# Designing a minibinder against an HMA domain-containing protein

The target was an HMA domain-containing protein from the Microgenomates group.

Target sequence: MNNGQDNKPKVLRFSIKGMHCPSCAILIESDLEDAGVKVSCSYAKQLLEVETPFRSQASEGQAETEKTVKKVVEDLGYKIEAL

Starting binder sequence: HVIDRLRDVLDHMIRAFERLLELLENGKKSYSVDKVERLLRRFIREFDEVIEEFEDIAKASGEDSDEFEKVVRNAERNIERLADRILRKAAELN

This is the structural model for those sequences.
């Protein structure tokens, strides 16, 4: 349990639908990395994990990060839902 | 049937190559040649790993090795053709 001021990145988790092969995850990761978002996409888990930097950890920054992530993923043709 | 499942997965992986080509052709993405090369290397590595996994399963299940090889060779030809088109389109755009 964290009791102090902790500067660890917060991880946002999303469910991805439409990933039928590992190459789909690669494409998602590549585009999100280009958008400056640190991510890990797992085909096996159908899961996208996104790290929020310290400057974006306020609720407004998290909402903007979610908006960017959803736009990038949806532009690639996949469905995404925040967990 | 293990080979039927392989065909399904390979078809989806081929669609990922087709998707990349479509994104370049319709102007939705302006990837550098360098990025396209990295994506293709990652795609091909995953393709090879999938084939290795299914080869082991197919041998354990007594599946027809000639049919397995035919499915793989057909997918490889499609991927080579698509990779060529993708690289040429990327070079054309850059």
């Amino acid at each position: 349990m964290n009791n102090g001021q902790d500067n660890k990145p917060k991880v946002l988790r999303f469910s991805i639908k439409g990933m039928h092969c590992p190459s789909c995850a690669i494409l998602i990761e590549s585009d999100l990395e280009d958008a400056g978002v640190k991510v890990s996409c797992s085909y096996a888990k159908q899961l996208l994990e996104v790290e929020t930097p310290f400057r974006s950890q306020a609720s407004e920054g998290q909402a903007e990060t979610e908006k960017t992530v959803k736009k990038v993923v949806e532009d690639l043709g996949y469905k995404i839902e925040a967990l | 049937h293990v080979i039927d499942r392989l065909r399904d997965v390979l078809d989806h992986m081929i669609r990922a190559f087709e998707r990349l080509l479509e994104l370049l052709e319709n102007g939705k993405k302006s990837y550098s040649v360098d990025k396209v090369e990295r994506l293709l290397r990652r795609f091909i590595r995953e393709f090879d790993e999938v084939i290795e996994e299914f080869e082991d399963i197919a041998k354990a299940s007594g599946e027809d090795s000639d049919e397995f090889e035919k499915v793989v060779r057909n997918a490889e030809r499609n991927i080579e053709r698509l990779a060529d088109r993708i690289l040429r389109k990327a070079a054309e755009l850059n």

Every structure and binding outcome described here was computed rather than measured.

## Helix 2 and the target surface around Ile26

When L39F was introduced, the predicted complex was weaker than that of the starting design, the first incumbent. Leu39, on binder helix 2, had only grazed the target's Ile26, Leu27 and Ser30. The mutant could not be placed reliably, so its contacts were unknown, but a rigid aromatic ring may have needed more room than this surface offered.

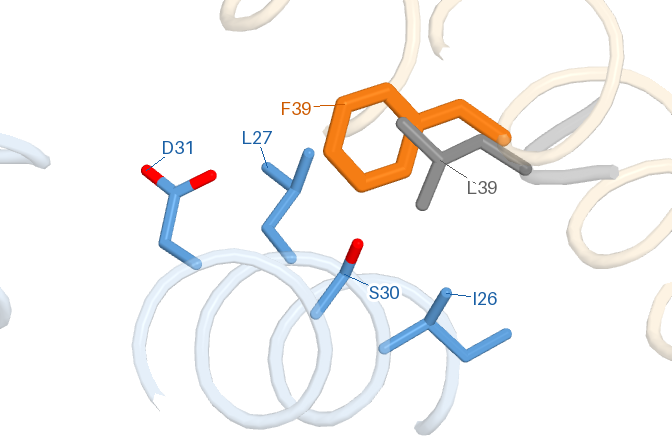
L39F beside target Ile26, Leu27, Ser30 and Asp31, with the old side chain in gray, the new one in orange and target residues in blue. Dashes in these pictures mark polar contacts in a single prediction; the text follows the consensus of the predictions, so the two can differ.

The L39Q/F43W mutant seemingly had lower predicted affinity than the incumbent. Phe43, a turn along helix 2 from Leu39, had packed against the target's Ser23 and Ile26. Glutamine brought a polar amide to a largely hydrophobic patch, and tryptophan added bulk. Either could have interfered, and no dependable pose emerged to distinguish them.

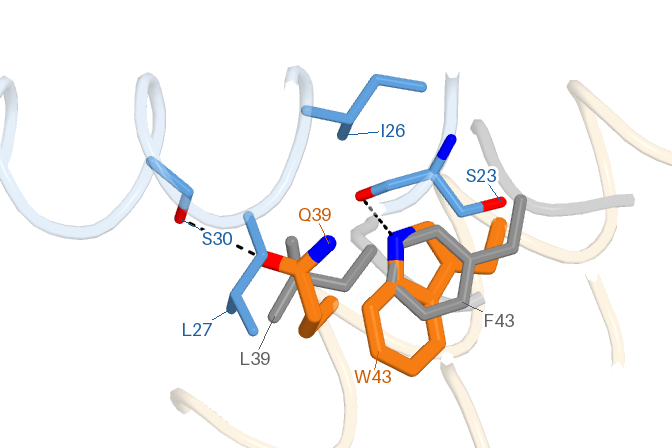
L39Q and F43W with target Ser23, Ile26, Leu27 and Ser30.

Y31D with F43Y was likely a setback for predicted binding. The binder's Tyr31, in the loop between the helices, had packed on and hydrogen-bonded to the target's Asp31. An aspartate there could have set like charges face to face, while tyrosine at 43 added a hydroxyl that would need a partner if buried. With the binding mode uncertain, both explanations remained conjecture.

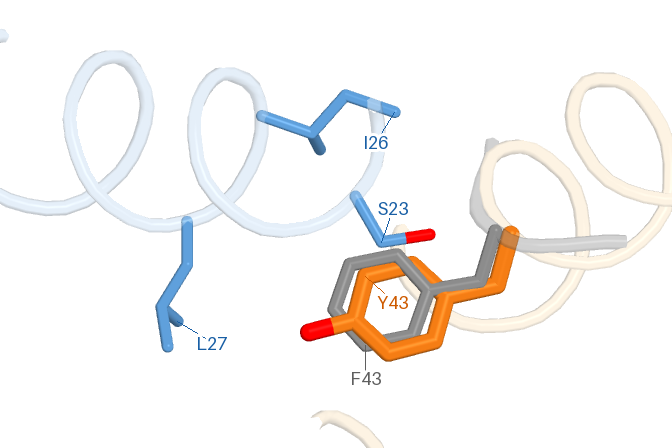
F43Y near target Ser23, Ile26 and Leu27, with the mutant laid onto the earlier design's pose.

The L23Y/E46M mutant was expected to bind more weakly than the incumbent. The binder's Leu23, on helix 1, had brushed target Leu27 and Leu76, and Glu46, on helix 2, had rested on target Pro22 and Ile26. Tyrosine added bulk and methionine removed a charge, but the model settled on no clear arrangement, and neither could be singled out.

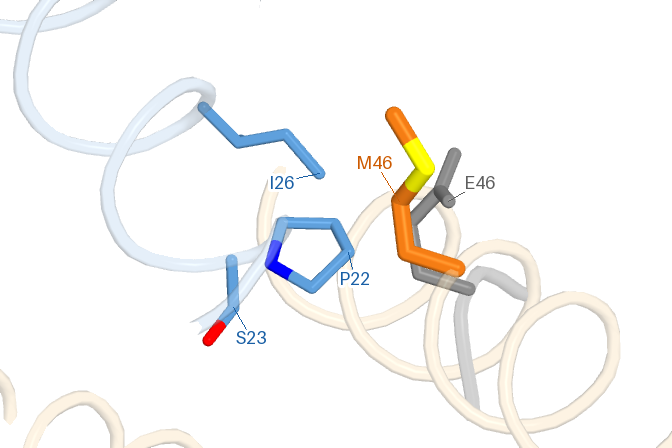
E46M opposite target Pro22, Ser23 and Ile26.

## The loop and helix 2 opposite the target's Asp31

The computed effect of K35H on binding was detrimental. Lys35, early in helix 2, had hydrogen-bonded to the side chain and backbone of target Ser30, formed salt bridges with Asp31 and Asp34, and packed along Asp34. The mutant's position was unresolved. Histidine, shorter and mostly uncharged at neutral pH, probably could not reproduce this network.

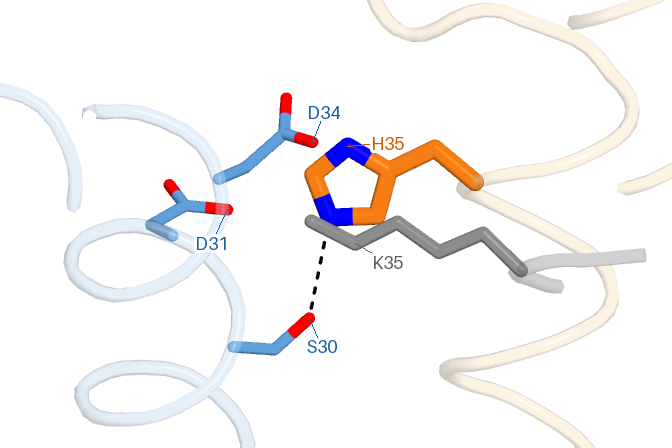
K35H facing target Ser30, Asp31 and Asp34.

Next to the incumbent, the K35A/F43T mutant was predicted to bind less well. Alanine removed the amino group that had engaged the target's serine and aspartates, and threonine removed the ring that had covered target Ser23 and Ile26. No trustworthy complex was obtained, and either loss might have been responsible.

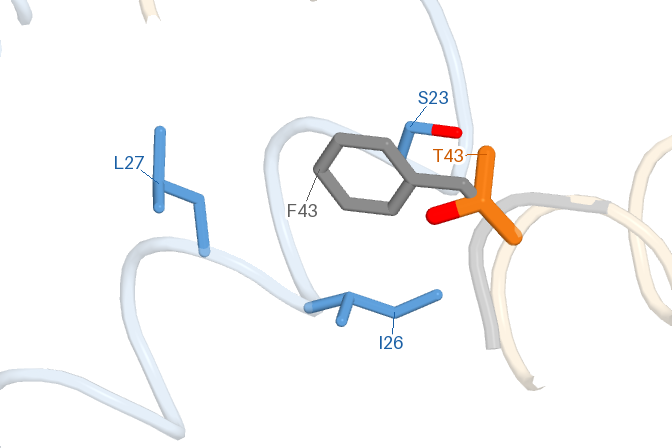
F43T near target Ser23, Ile26 and Leu27, with the mutant superimposed on the earlier design's pose.

When Y31W and R42A were introduced together, the modelled complex was weaker. Tryptophan lacked the hydroxyl that tyrosine could offer target Asp31, and alanine lacked the long side chain that Arg42, on helix 2, had laid against target Ile26. The docking was again uncertain, leaving the share of each substitution unknown.

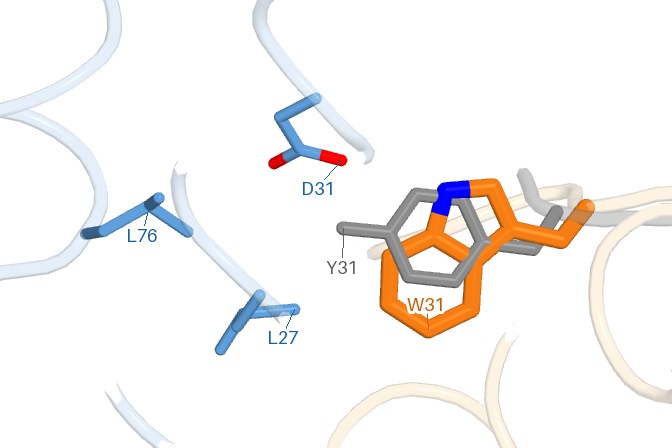
Y31W with target Leu27, Asp31 and Leu76.

## Helices 1 and 2 around the target's Leu27 and Ser30

The R19D/K29Y mutant appeared to have lower computed affinity than the incumbent. Arg19, on helix 1, had made glancing contact with target Leu27, Asp75 and Leu76, and the loop residue Lys29 had formed a salt bridge with target Asp31. No convincing pose was found. Removing positive charges and adding a negative one plausibly suited this acidic surface poorly.

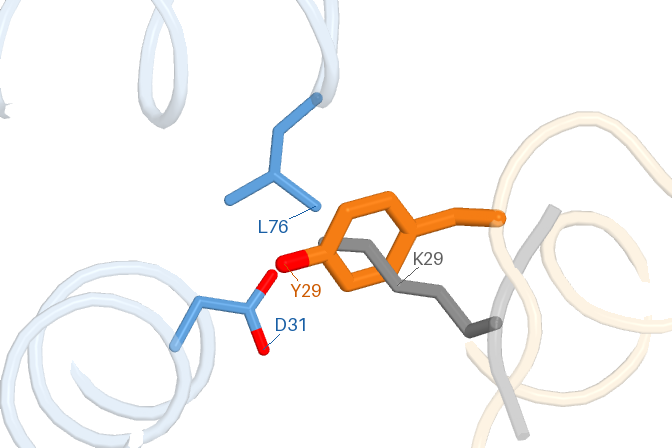
K29Y alongside target Asp31 and Leu76.

R19K with E46A was likely an improvement in predicted binding, and this mutant became the incumbent. Where arginine had scarcely reached the target, Lys19 packed on Leu27, Leu76 and Tyr78 and hydrogen-bonded to the backbone of Leu76. Lysine's slender chain can lie along hydrophobic groups while its tip finds a carbonyl. Ala46 kept only faint contact with target Pro22, Ser23 and Ile26, but it removed a negative charge from the binder of an acidic site. Either substitution, or both, could have produced the gain.

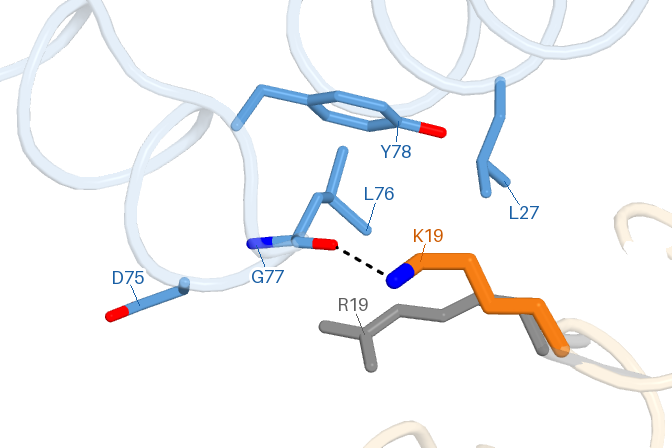
R19K among target Leu27, Asp75, Leu76, Gly77 and Tyr78.

The L39I mutant was expected to bind far more weakly than the new incumbent. In that design, Leu39 packed on target Leu27 and Ser30, whereas the mutant had no well-defined placement. Isoleucine is the same size but branches nearer the backbone. Together with the phenylalanine result, this suggested that the position depended on shape as well as hydrophobicity.

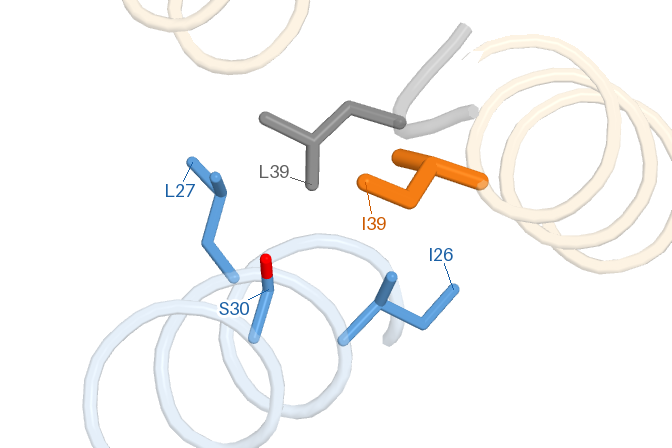
L39I beside target Ile26, Leu27 and Ser30.

The predicted effect of K35R was strongly detrimental. Arginine kept the positive charge, yet the model could no longer position the binder with confidence. Lysine's compact amino group may have fitted among target Ser30, Asp31 and Asp34 in a way the broad, flat guanidinium group could not.

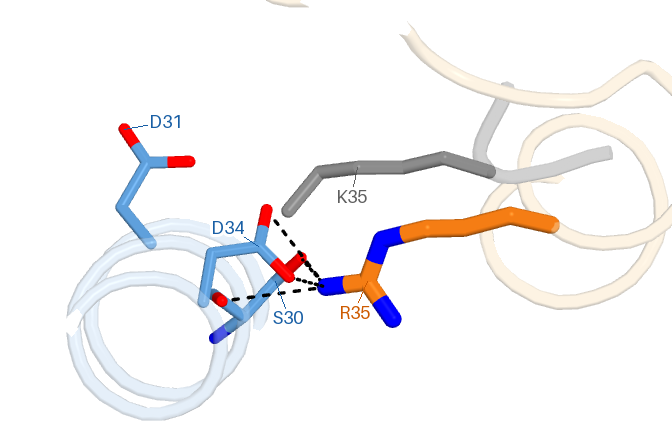
K35R opposite target Ser30, Asp31 and Asp34.

## Helix 1 and the target's Cys21 loop

Next to the incumbent, the V9M mutant was predicted to bind far better, and it took over with Lys19 and Ala46 retained. Val9, on helix 1, had only just reached target Cys21. Met9 packed on both Cys21 and the target's Tyr43. Its longer, flexible side chain probably filled space that valine had left open, and a thioether sits well against both sulfur and aromatic rings.

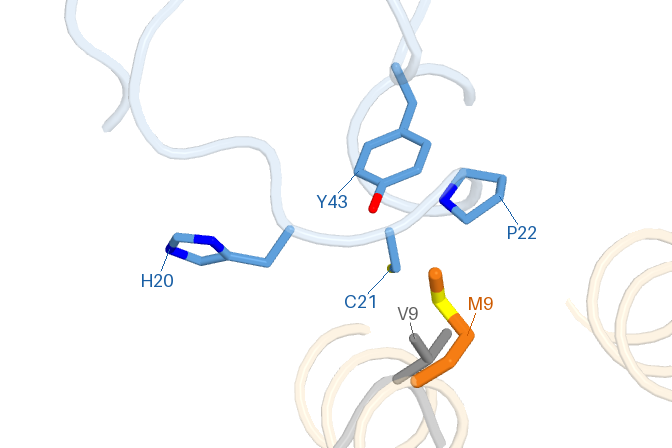
V9M with target His20, Cys21, Pro22 and Tyr43.

When M9Q and the reversion K19R were introduced, the computed complex was weaker. Gln9 exchanged methionine's packing for hydrogen bonds to target Tyr43 and the backbone of His20. Arg19 merely skimmed target Leu76, losing lysine's backbone hydrogen bond and its packing on Leu27 and Tyr78. The new polar contacts apparently did not compensate, although the cost could not be divided between the substitutions.

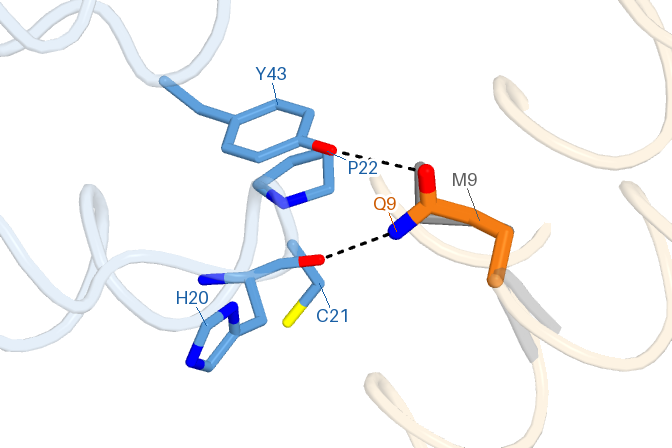
M9Q near target His20, Cys21, Pro22 and Tyr43.

## Both helices and their connecting loop

The K35Q mutant seemingly had lower predicted affinity than the incumbent. Gln35 hydrogen-bonded to target Asp34, but the salt bridges and the bonds to Ser30 were gone. Elsewhere, binder Lys29 gained packing on target Asp31, and Phe43 on target Leu27. These gains appeared insufficient to replace a charged group between the aspartates.

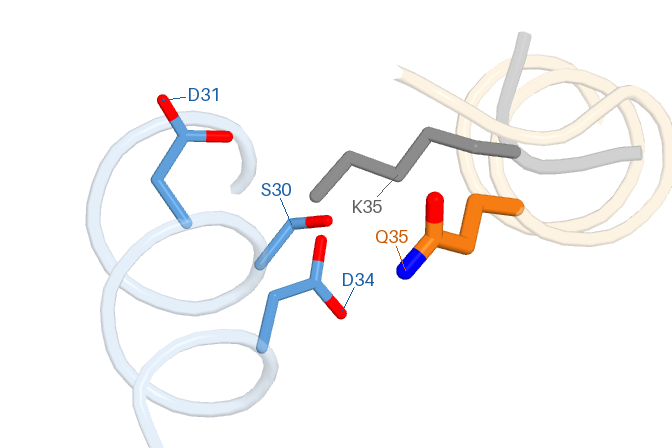
K35Q facing target Ser30, Asp31 and Asp34.

F43M was likely a large setback for modelled binding. Met43 still packed on target Ile26 but lost Ser23, and the binder's Lys19 lost its packing on target Leu27. The flat, rigid phenyl ring may have helped seat both helices, a role a flexible chain filled less well.

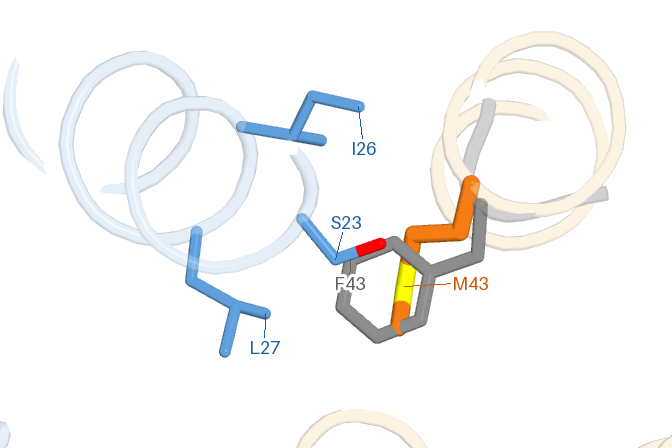
F43M against target Ser23, Ile26 and Leu27.

The I3V mutant was expected to bind about as well as the incumbent, which stayed in place. Position 3 lay near the start of helix 1, and neither isoleucine nor valine made sustained contact with the target. Trimming a methylene group there presumably left the interface undisturbed.

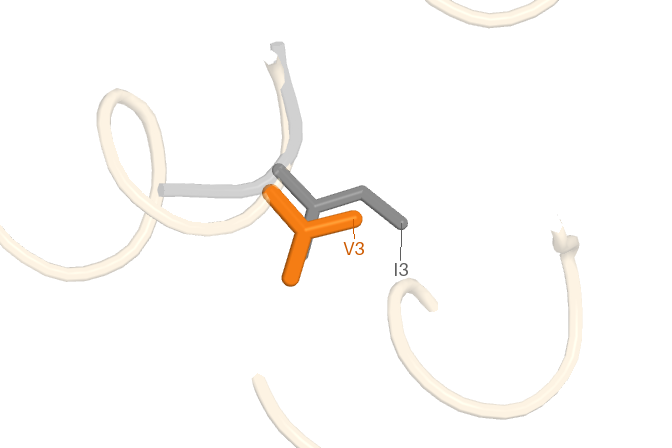
I3V, with no target residue close enough to be drawn.

The computed effect of Y31R with K35T was strongly detrimental. Arg31 formed salt bridges with target Asp31 and Asp34, while Thr35 made no lasting contact. On helix 1, Met13 gained packing on target Pro22 and Ser23, and Phe17 on Ser23. Meanwhile, binder Lys19 lost target Leu27 and Phe43 lost Ile26. This pattern suggested that the binder had shifted, and that a charge supplied from the loop could not stand in for the original tyrosine and lysine pair.

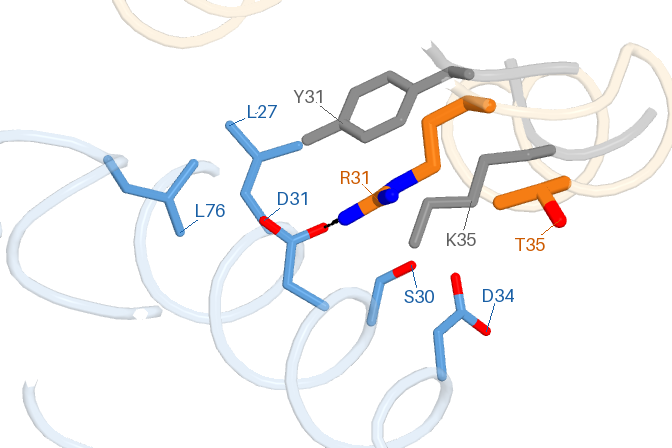
Y31R and K35T with target Leu27, Ser30, Asp31, Asp34 and Leu76.

Next to the incumbent, the M13V mutant was predicted to bind far worse. Both methionine and valine at this helix 1 position packed on target Cys21, so the contacts did not explain the drop. Valine's shorter reach and poorer helix-forming tendency were possible causes.

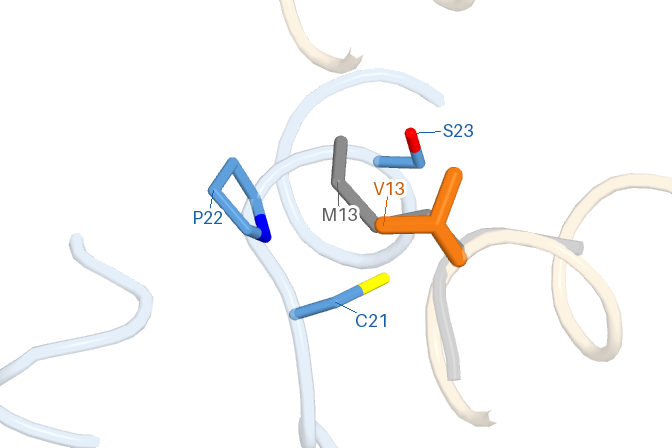
M13V beside target Cys21, Pro22 and Ser23.

When H12N and F43M were introduced together, the predicted complex was weaker. His12, on helix 1, had packed on target His20. Asn12 kept that contact and added a hydrogen bond to its backbone, and this time Met43 packed on both target Ser23 and Ile26. The loss was smaller than with F43M alone, so asparagine may have partly compensated, but it was never tested by itself.

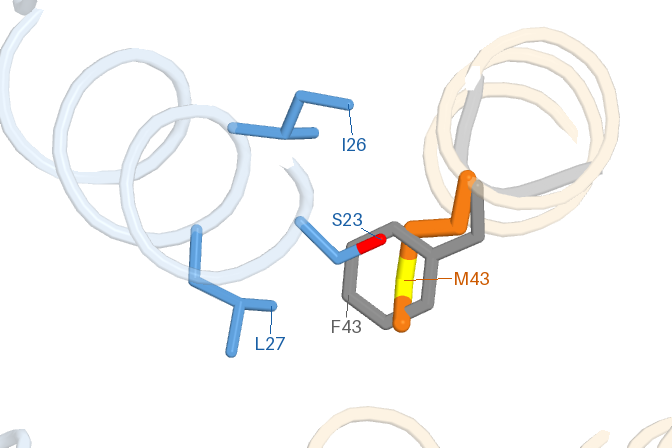
F43M, from the mutant also carrying H12N, with target Ser23, Ile26 and Leu27.

## The interface as a whole

The best design overall carried V9M, R19K and E46A. It was predicted to bind far better than the starting design, and its interface was modelled with confidence.

Final binder sequence: HVIDRLRDMLDHMIRAFEKLLELLENGKKSYSVDKVERLLRRFIRAFDEVIEEFEDIAKASGEDSDEFEKVVRNAERNIERLADRILRKAAELN

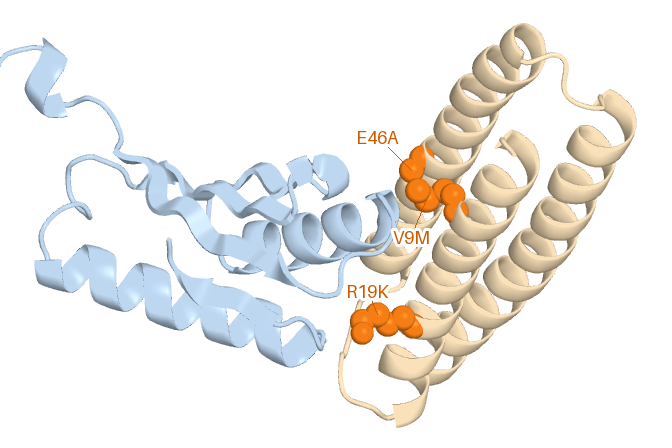
The whole final complex, with the target in pale blue, the binder in pale orange and side chains that differ from the start as orange spheres.

On helix 1, the predictions favored long, flexible hydrophobic side chains at the target's Cys21. Methionine was preferred to valine at both 9 and 13, with Met9 also reaching target Tyr43, while His12 rested on target His20. Lys19 packed on target Leu27 and Tyr78 and bonded to the Leu76 backbone, although its benefit was never separated from that of Ala46.

On helix 2, the predictions favored leucine at 39 against target Leu27 and Ser30, and phenylalanine at 43 against Ser23 and Ile26. Arg42 also lay on Ile26 and, in the final model, formed salt bridges with target Glu29 and Glu33.

At the target's Ser30, Asp31 and Asp34, the predictions favored lysine specifically at 35, supported by binder Lys29 and Tyr31 at Asp31. They argued against removing positive charge from this region, and against assuming that similar side chains were interchangeable: K35R, L39I, F43M and M13V each looked conservative, and each carried a large predicted cost.